# Shaping a minibinder against an AraC effector-binding domain

A glutamate set in a strand, with aromatic residues for neighbours, marks the site studied here. The target was an AraC effector-binding domain-containing protein from Bacillaceae, and the binder was a 63-residue miniprotein. Nothing was measured, and every structure and outcome below was computed.

Target sequence: MDVKVEKRSKVILIGMEIKTYGIMKKDVPNSIPGLWEEFNKVSDQISNRVNEHEEYGLIEFPKGWQLGNRFHYTVAVAVSDTSEIPEGMVVKELPEQEYCIIRYQGEAKEIGKGFNYFYNEWLPKSDYQKSGAFECEYYGKGFKVDNPDSILEVHFPVTKK

Starting binder: MYGYGQVYVLALKQIRKILAKYGVSERRIERVLKRHPFDYELLGRLYEASSAEEVREILREID

Computed backbone of the complex, before any changes:
Amino acid sequence: MDVKVEKRSKVILIGMEIKTYGIMKKDVPNSIPGLWEEFNKVSDQISNRVNEHEEYGLIEFPKGWQLGNRFHYTVAVAVSDTSEIPEGMVVKELPEQEYCIIRYQGEAKEIGKGFNYFYNEWLPKSDYQKSGAFECEYYGKGFKVDNPDSILEVHFPVTKK
Amino acid sequence: MYGYGQVYVLALKQIRKILAKYGVSERRIERVLKRHPFDYELLGRLYEASSAEEVREILREID
């Protein structure tokens, strides 16, 4: 795992949001893969992307969220402004603050390894605490679909204790 | 793409509790999770398991 903490400027995201259980609800299909498919069909409507090689999976936990409740997932891209918002899309913001950024090699299905490392190994041993009820999957230039040489990256809002 | 975040971490902890509750040895629990860490269909089934019989059936299918 390659880990760094750095302060990042505010990021404005435009994307498509759902409320979902992911895979943790019996007999309810995981709706996240379908959301990615739908977004990919219409993402070219977003004309002001700051980087065409970057996509985000934003994970947000509503106030009072507990395991077994729905969380919010947004497939999104970073934009320079919100002057034009395509139909069916929403605006999200990653605040200016410190983030813990974890990078490692693996296939996309292994993204859970980065979250597990953050919560069970890095965060408990660090001088930091989680500073927001959200986290991101980040898909950039090093990401390769269905490729074990792919670089996976996950982001967590943090602040010193 | 998979979008589990902290949900994945908490689900694994809960799955360990469920398997232990239904009599699965700690060694076998760790073996199952080590061999199938990203088998999300299996993880979902284990998370929702409600009896020792159901747990044994699920684990038998992957042996």

The binder met the target through its N-terminal loop, first helix and a surface around its third helix. Each trial mutated the template, meaning the best design up to that point.

## Trial 1: V9P

Binder Val9, in the first helix, rested against target Phe115, Asn116 and Tyr119. The V9P variant was predicted to bind far more weakly than the template. It could not be placed reliably on the target, probably because proline lacks the amide hydrogen that a helix needs.

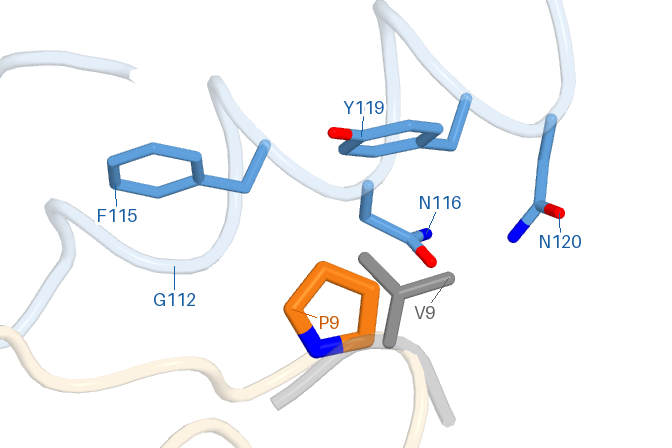
V9P overlaid on the earlier pose near target Phe115, Asn116 and Tyr119, with the old side chain gray, the new one orange and target residues blue. The close-ups each come from a single predicted structure, whose polar contacts are dashed; the text goes by what most predictions agree on, which may be fewer bonds.

## Trial 2: M1W

Binder Met1 lay against target Trp36, Tyr139 and Phe143, its backbone hydrogen-bonded to Tyr73, Glu137 and Tyr139. Set against the template, M1W bound tighter in the model and replaced it. Tryptophan kept those interactions and also reached target Glu37, Ala108 and Val145, suggesting that its broad ring filled this aromatic pocket better.

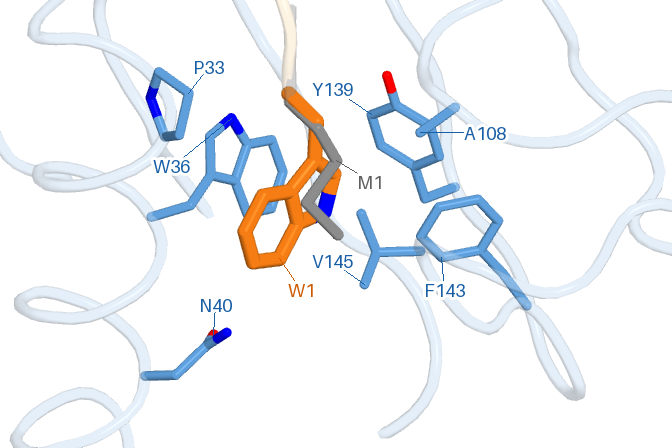
M1W among target Trp36, Ala108, Tyr139, Phe143 and Val145.

## Trial 3: G5S/Q6L

Binder Gly5 grazed target Ile59, Phe115 and Glu135, while Gln6 contacted Phe61 and Tyr119 and made a backbone hydrogen bond to Glu135. With G5S/Q6L, predicted binding went down. Leucine kept the glutamine's contacts and serine pressed on target Ile59 and Phe115, but binder Gly3 lost its hydrogen bond to target Glu137. The added side chain may have displaced the loop, though neither mutation was tested alone.

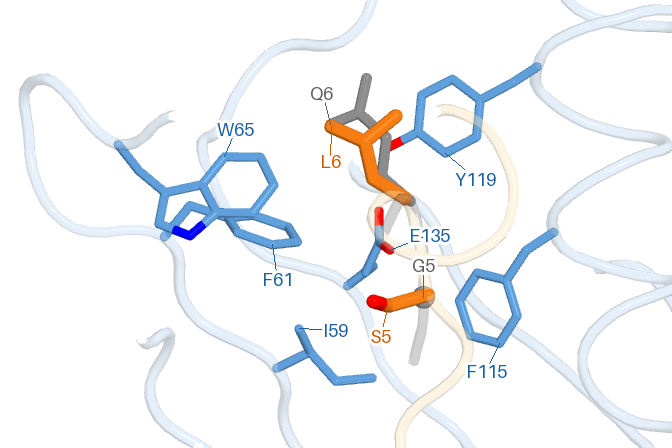
G5S/Q6L beside target Ile59, Phe61, Phe115 and Tyr119.

## Trial 4: W1P/G3A

Binder Trp1 occupied the aromatic pocket, and Gly3 hydrogen-bonded through its backbone to target Glu137. The variant's modelled binding fell far short of the template's. Proline retained only target Trp36 and Tyr139 and lost the position's backbone hydrogen bonds, while alanine added contact with Ile111 and Phe115. An emptier pocket and a crowded loop could both have contributed.

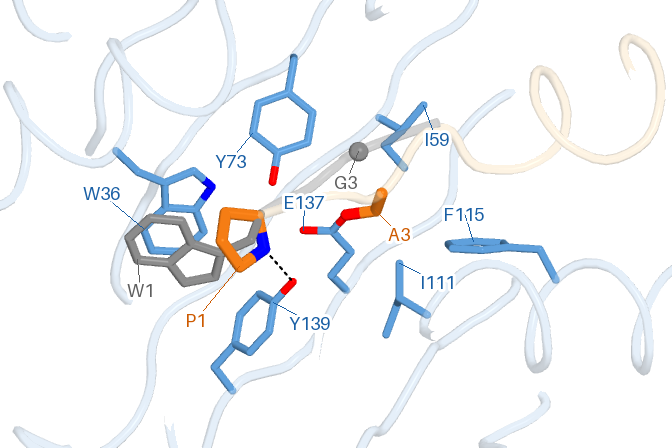
W1P/G3A with target Trp36, Ile111, Phe115, Glu137 and Tyr139.

## Trial 5: Y4V/Y40L

Binder Tyr4 touched target Gly22 and Ile23 and hydrogen-bonded to Asn30. Binder Tyr40, in the third helix, touched target Ile23 and hydrogen-bonded to the Lys109 backbone. Of variant and template, the variant was predicted to bind more weakly. Valine shifted to target Ile111 and Phe115, and leucine kept only Ile23. Both tyrosines' hydrogen bonds vanished, and either loss might have mattered.

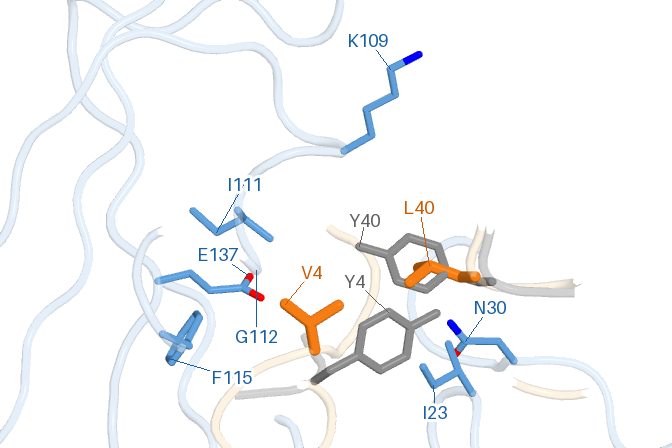
Y4V/Y40L near target Ile23, Asn30, Lys109, Ile111 and Phe115.

## Trial 6: G3A/Q6R

Binder Gly3 bonded to target Glu137, and Gln6 lay against target Phe61 and Tyr119. Computed binding dropped sharply with G3A/Q6R. Arginine preserved the glutamine's contacts, and alanine kept its backbone bond while meeting target Tyr73. The contacts did not explain the drop, although G3A had now appeared in two poor variants, hinting that this position needed glycine's small size or flexibility.

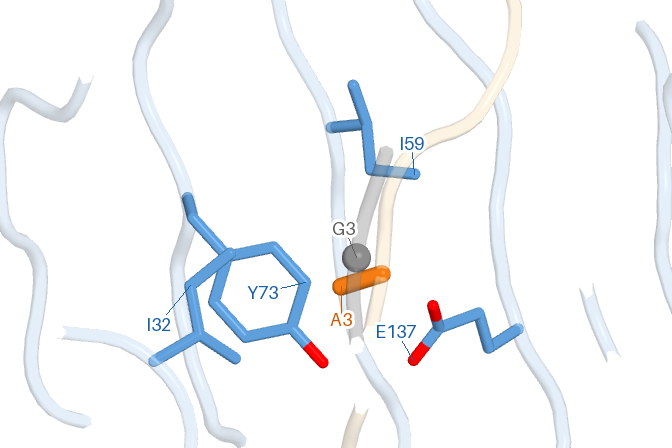
G3A beside target Ile32, Ile59, Tyr73 and Glu137.

## Trial 7: Y4L/E48D

Binder Tyr4 contacted target Gly22, Ile23 and Asn30, and Glu48, in the third helix, lay against target Lys25 and Lys26. The variant's predicted binding roughly matched the template's, and the template was retained. Leucine touched target Ile23, Ile111 and Phe115, aspartate hydrogen-bonded to the Lys26 backbone, and binder Tyr2 gained a backbone bond to target Asn30. The new interactions may have offset those lost.

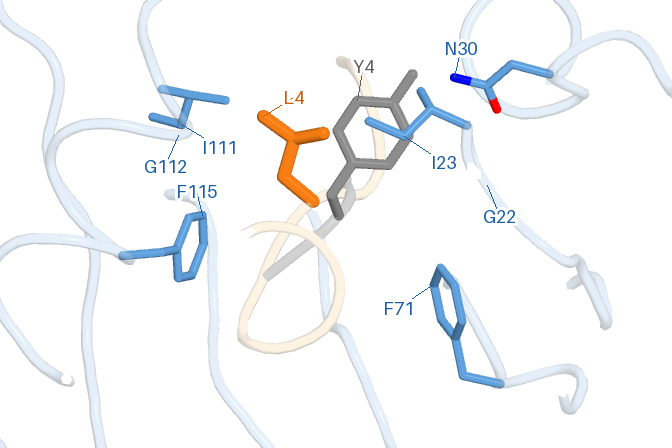
Y4L near target Ile23, Asn30, Ile111 and Phe115.

## Trial 8: A11V/P37A

Binder Ala11, in the first helix, touched target Met24, whereas Pro37, in a loop, had no consistent partner. Compared with the template, the variant was predicted to bind far tighter, and both mutations were carried forward. Valine only brushed target Ile23, Met24 and Leu67, and alanine made no lasting contact, leaving the gain unexplained. A better fit to that hydrophobic patch or a more relaxed binder loop was possible.

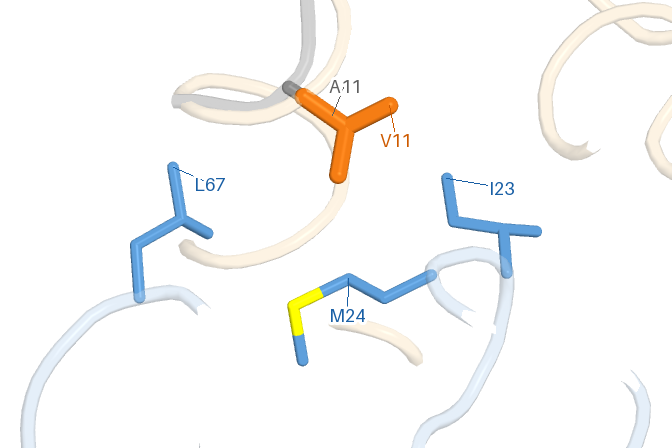
A11V facing target Ile23, Met24 and Leu67.

## Trial 9: Y2W

Binder Tyr2, in the N-terminal loop, sat against target Pro33, Ala108 and Lys109. Modelled binding decreased with Y2W. Tryptophan met the same residues, so its extra bulk apparently bought nothing, but the contacts gave no clear cause for the decline.

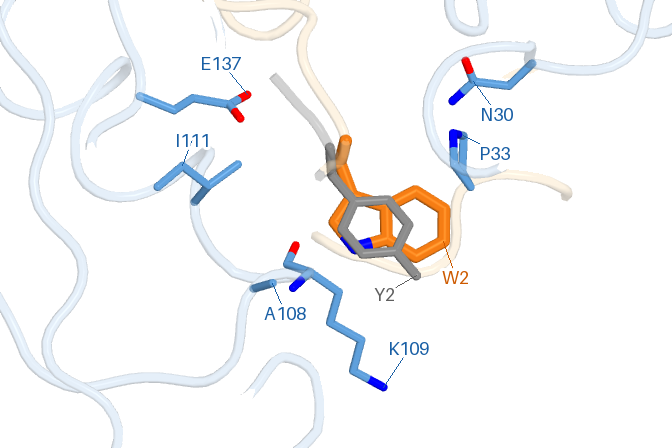
Y2W among target Pro33, Ala108 and Lys109.

## Trial 10: Y4P

In this template, binder Tyr4 contacted target Gly22, Ile23 and Ile32. The Y4P variant's predicted binding lagged far behind the template's. Proline exchanged those partners for target Phe71, and its rigid backbone probably distorted the loop.

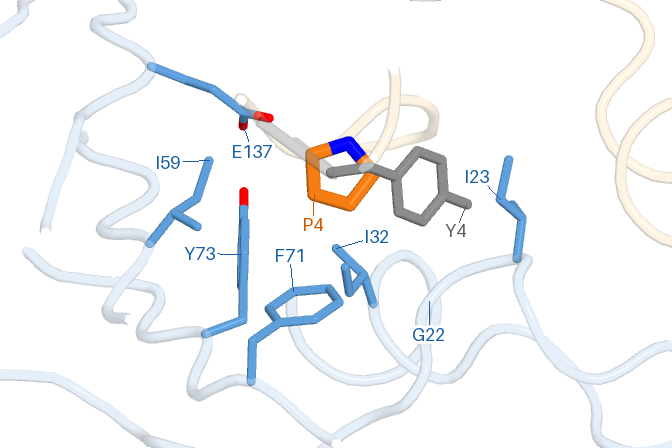
Y4P with target Gly22, Ile23, Ile32 and Phe71.

## Trial 11: W1M/Q6R

Binder Trp1 touched target Trp36, Ala108, Tyr139, Phe143 and Val145, and Gln6 touched Phe61 and Tyr119. Next to the template, the variant was the weaker binder in the model. Methionine kept the backbone hydrogen bonds but lay only against target Trp36 and Phe143, while arginine's contacts matched glutamine's. This agreed with the preference for tryptophan in Trial 2, though arginine may have contributed.

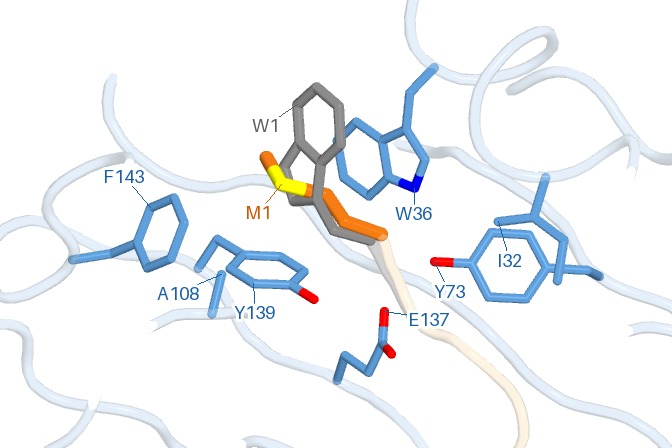
W1M near target Trp36, Ala108, Tyr139 and Phe143.

## Trial 12: G3K/Y4L

Binder Gly3 held its backbone bond to target Glu137, and Tyr4 lay against target Gly22, Ile23 and Ile32. Predicted binding fell steeply with G3K/Y4L. Leucine lost target Ile32. Lysine formed a salt bridge with target Glu137, hydrogen-bonded to Tyr139 and touched Ile32, Trp36 and Tyr73. However, binder Trp1 lost target Trp36, Ala108 and its bond to Glu137. Since Y4L had been tolerated in Trial 7, the likelier cause was lysine intruding on the tryptophan's site.

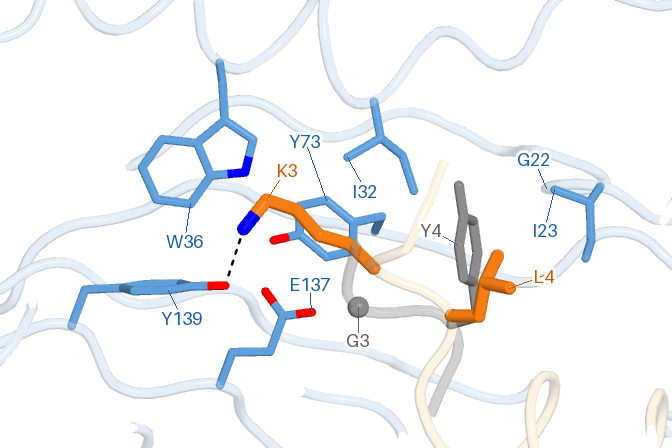
G3K/Y4L among target Ile23, Trp36, Tyr73, Glu137 and Tyr139.

## Trial 13: Y4D

Binder Tyr4 again began against target Gly22, Ile23 and Ile32. The Y4D variant's computed binding was about level with that of the template, which stayed in place. Aspartate touched target Gly22, Ile23 and Phe71 and hydrogen-bonded to the Ile23 backbone, perhaps compensating for the missing ring.

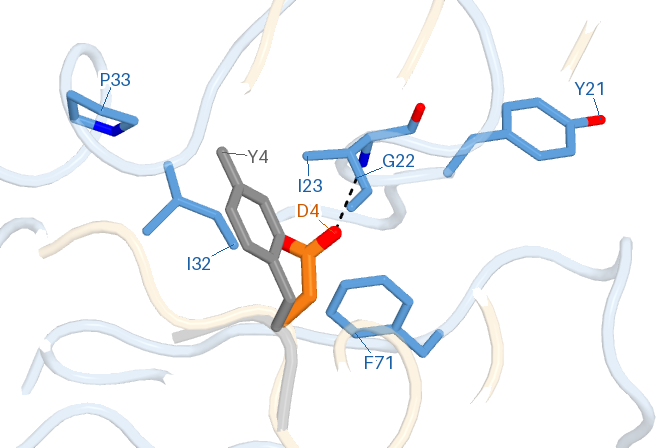
Y4D beside target Gly22, Ile23 and Phe71.

## Trial 14: G5I

Binder Gly5, just before the first helix, skimmed target Ile59, Phe115 and Glu135. Relative to the template, G5I was expected to bind far more weakly. No dependable binding arrangement emerged. Together with the serine variant of Trial 3, this suggested little room for a side chain here.

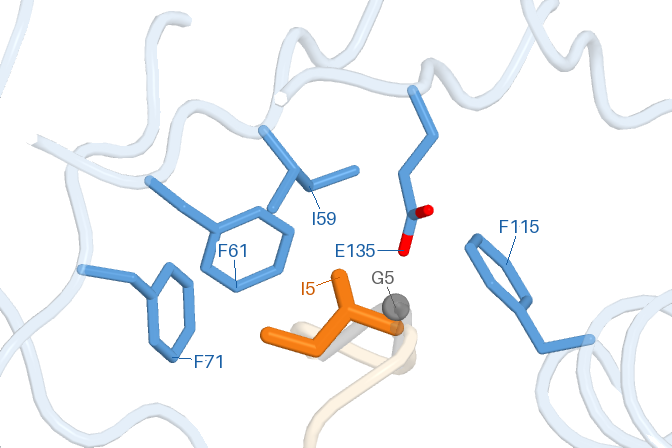
G5I near target Ile59, Phe115 and Glu135.

## Trial 15: Y8I/F38L

Binder Tyr8, in the first helix, covered target Gly112 and Asn116, and the loop residue Phe38 covered target Lys109, Glu110 and Lys113. Modelled binding declined greatly with this pair. Isoleucine contacted target Ile23 instead, and leucine only grazed Lys109. Flat rings probably covered this target helix better than branched side chains, but the two effects could not be separated.

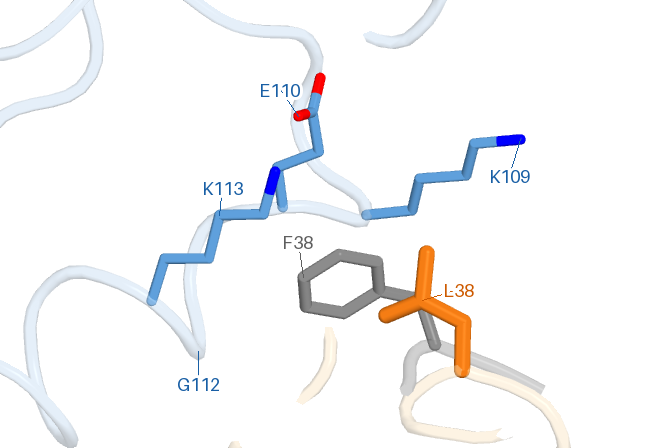
F38L beside target Lys109, Glu110, Gly112 and Lys113.

## Trial 16: G44T/E48Q

In the binder's third helix, Gly44 lightly touched target Ile23, and Glu48 lightly touched target Met24 and Lys25. The variant's predicted binding surpassed the template's, and both mutations were kept. Threonine hydrogen-bonded to the target Ile23 backbone and lay against Ile23 and Lys25, while glutamine remained peripheral. Binder Phe38 also gained target Gly112. Threonine's new grip was the more plausible cause, though it was not tested alone.

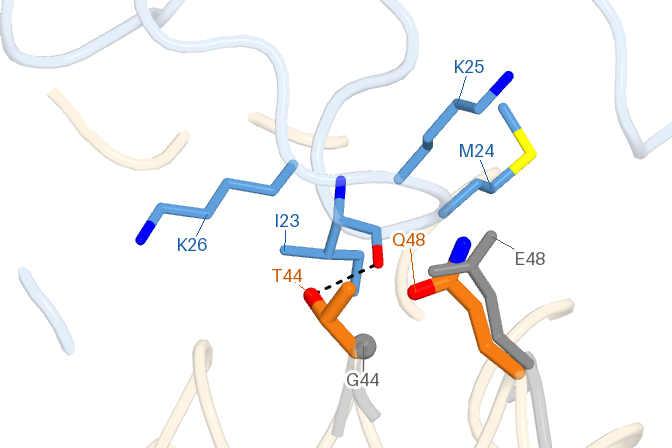
G44T/E48Q along target Ile23, Met24, Lys25 and Lys26.

## The resulting design

The best design combined M1W/A11V/P37A/G44T/E48Q. It was predicted to bind far better than the starting binder, with a confidently modelled interface.

Final binder: WYGYGQVYVLVLKQIRKILAKYGVSERRIERVLKRHAFDYELLTRLYQASSAEEVREILREID

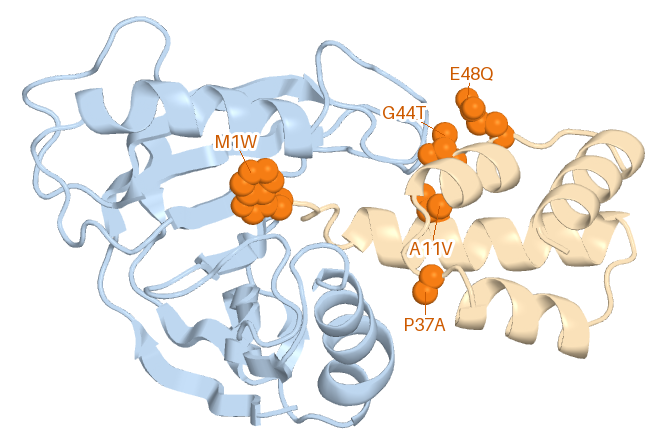
The final complex, with the target pale blue, the binder pale orange and side chains that differ from the start as orange spheres.

## What the predictions favored

The predictions favored tryptophan at binder position 1, in the pocket of target Trp36, Tyr139 and Phe143, and tyrosine over tryptophan at position 2. They favored glycine at 3 and 5, with the binder's backbone hydrogen-bonded to target Glu137, Tyr139 and Glu135. Position 4 was more permissive, accepting aspartate and, in one pairing, leucine.

Binder Gln6, Val7, Val9 and Leu10 covered a largely aromatic target surface including Phe61, Trp65, Phe115 and Tyr119. Evidence from paired mutations supported aromatic rings at binder positions 8, 38 and 40, along target Lys109 to Asn116. It also supported valine at 11 and threonine at 44, both beside target Ile23, which arrived with Ala37 and Gln48 respectively.

The changes to avoid were proline at binder positions 4 and 9, and probably at 1, and side chains at 3 or 5. Even a new salt bridge did not rescue predicted binding when the neighbouring tryptophan lost part of its hold.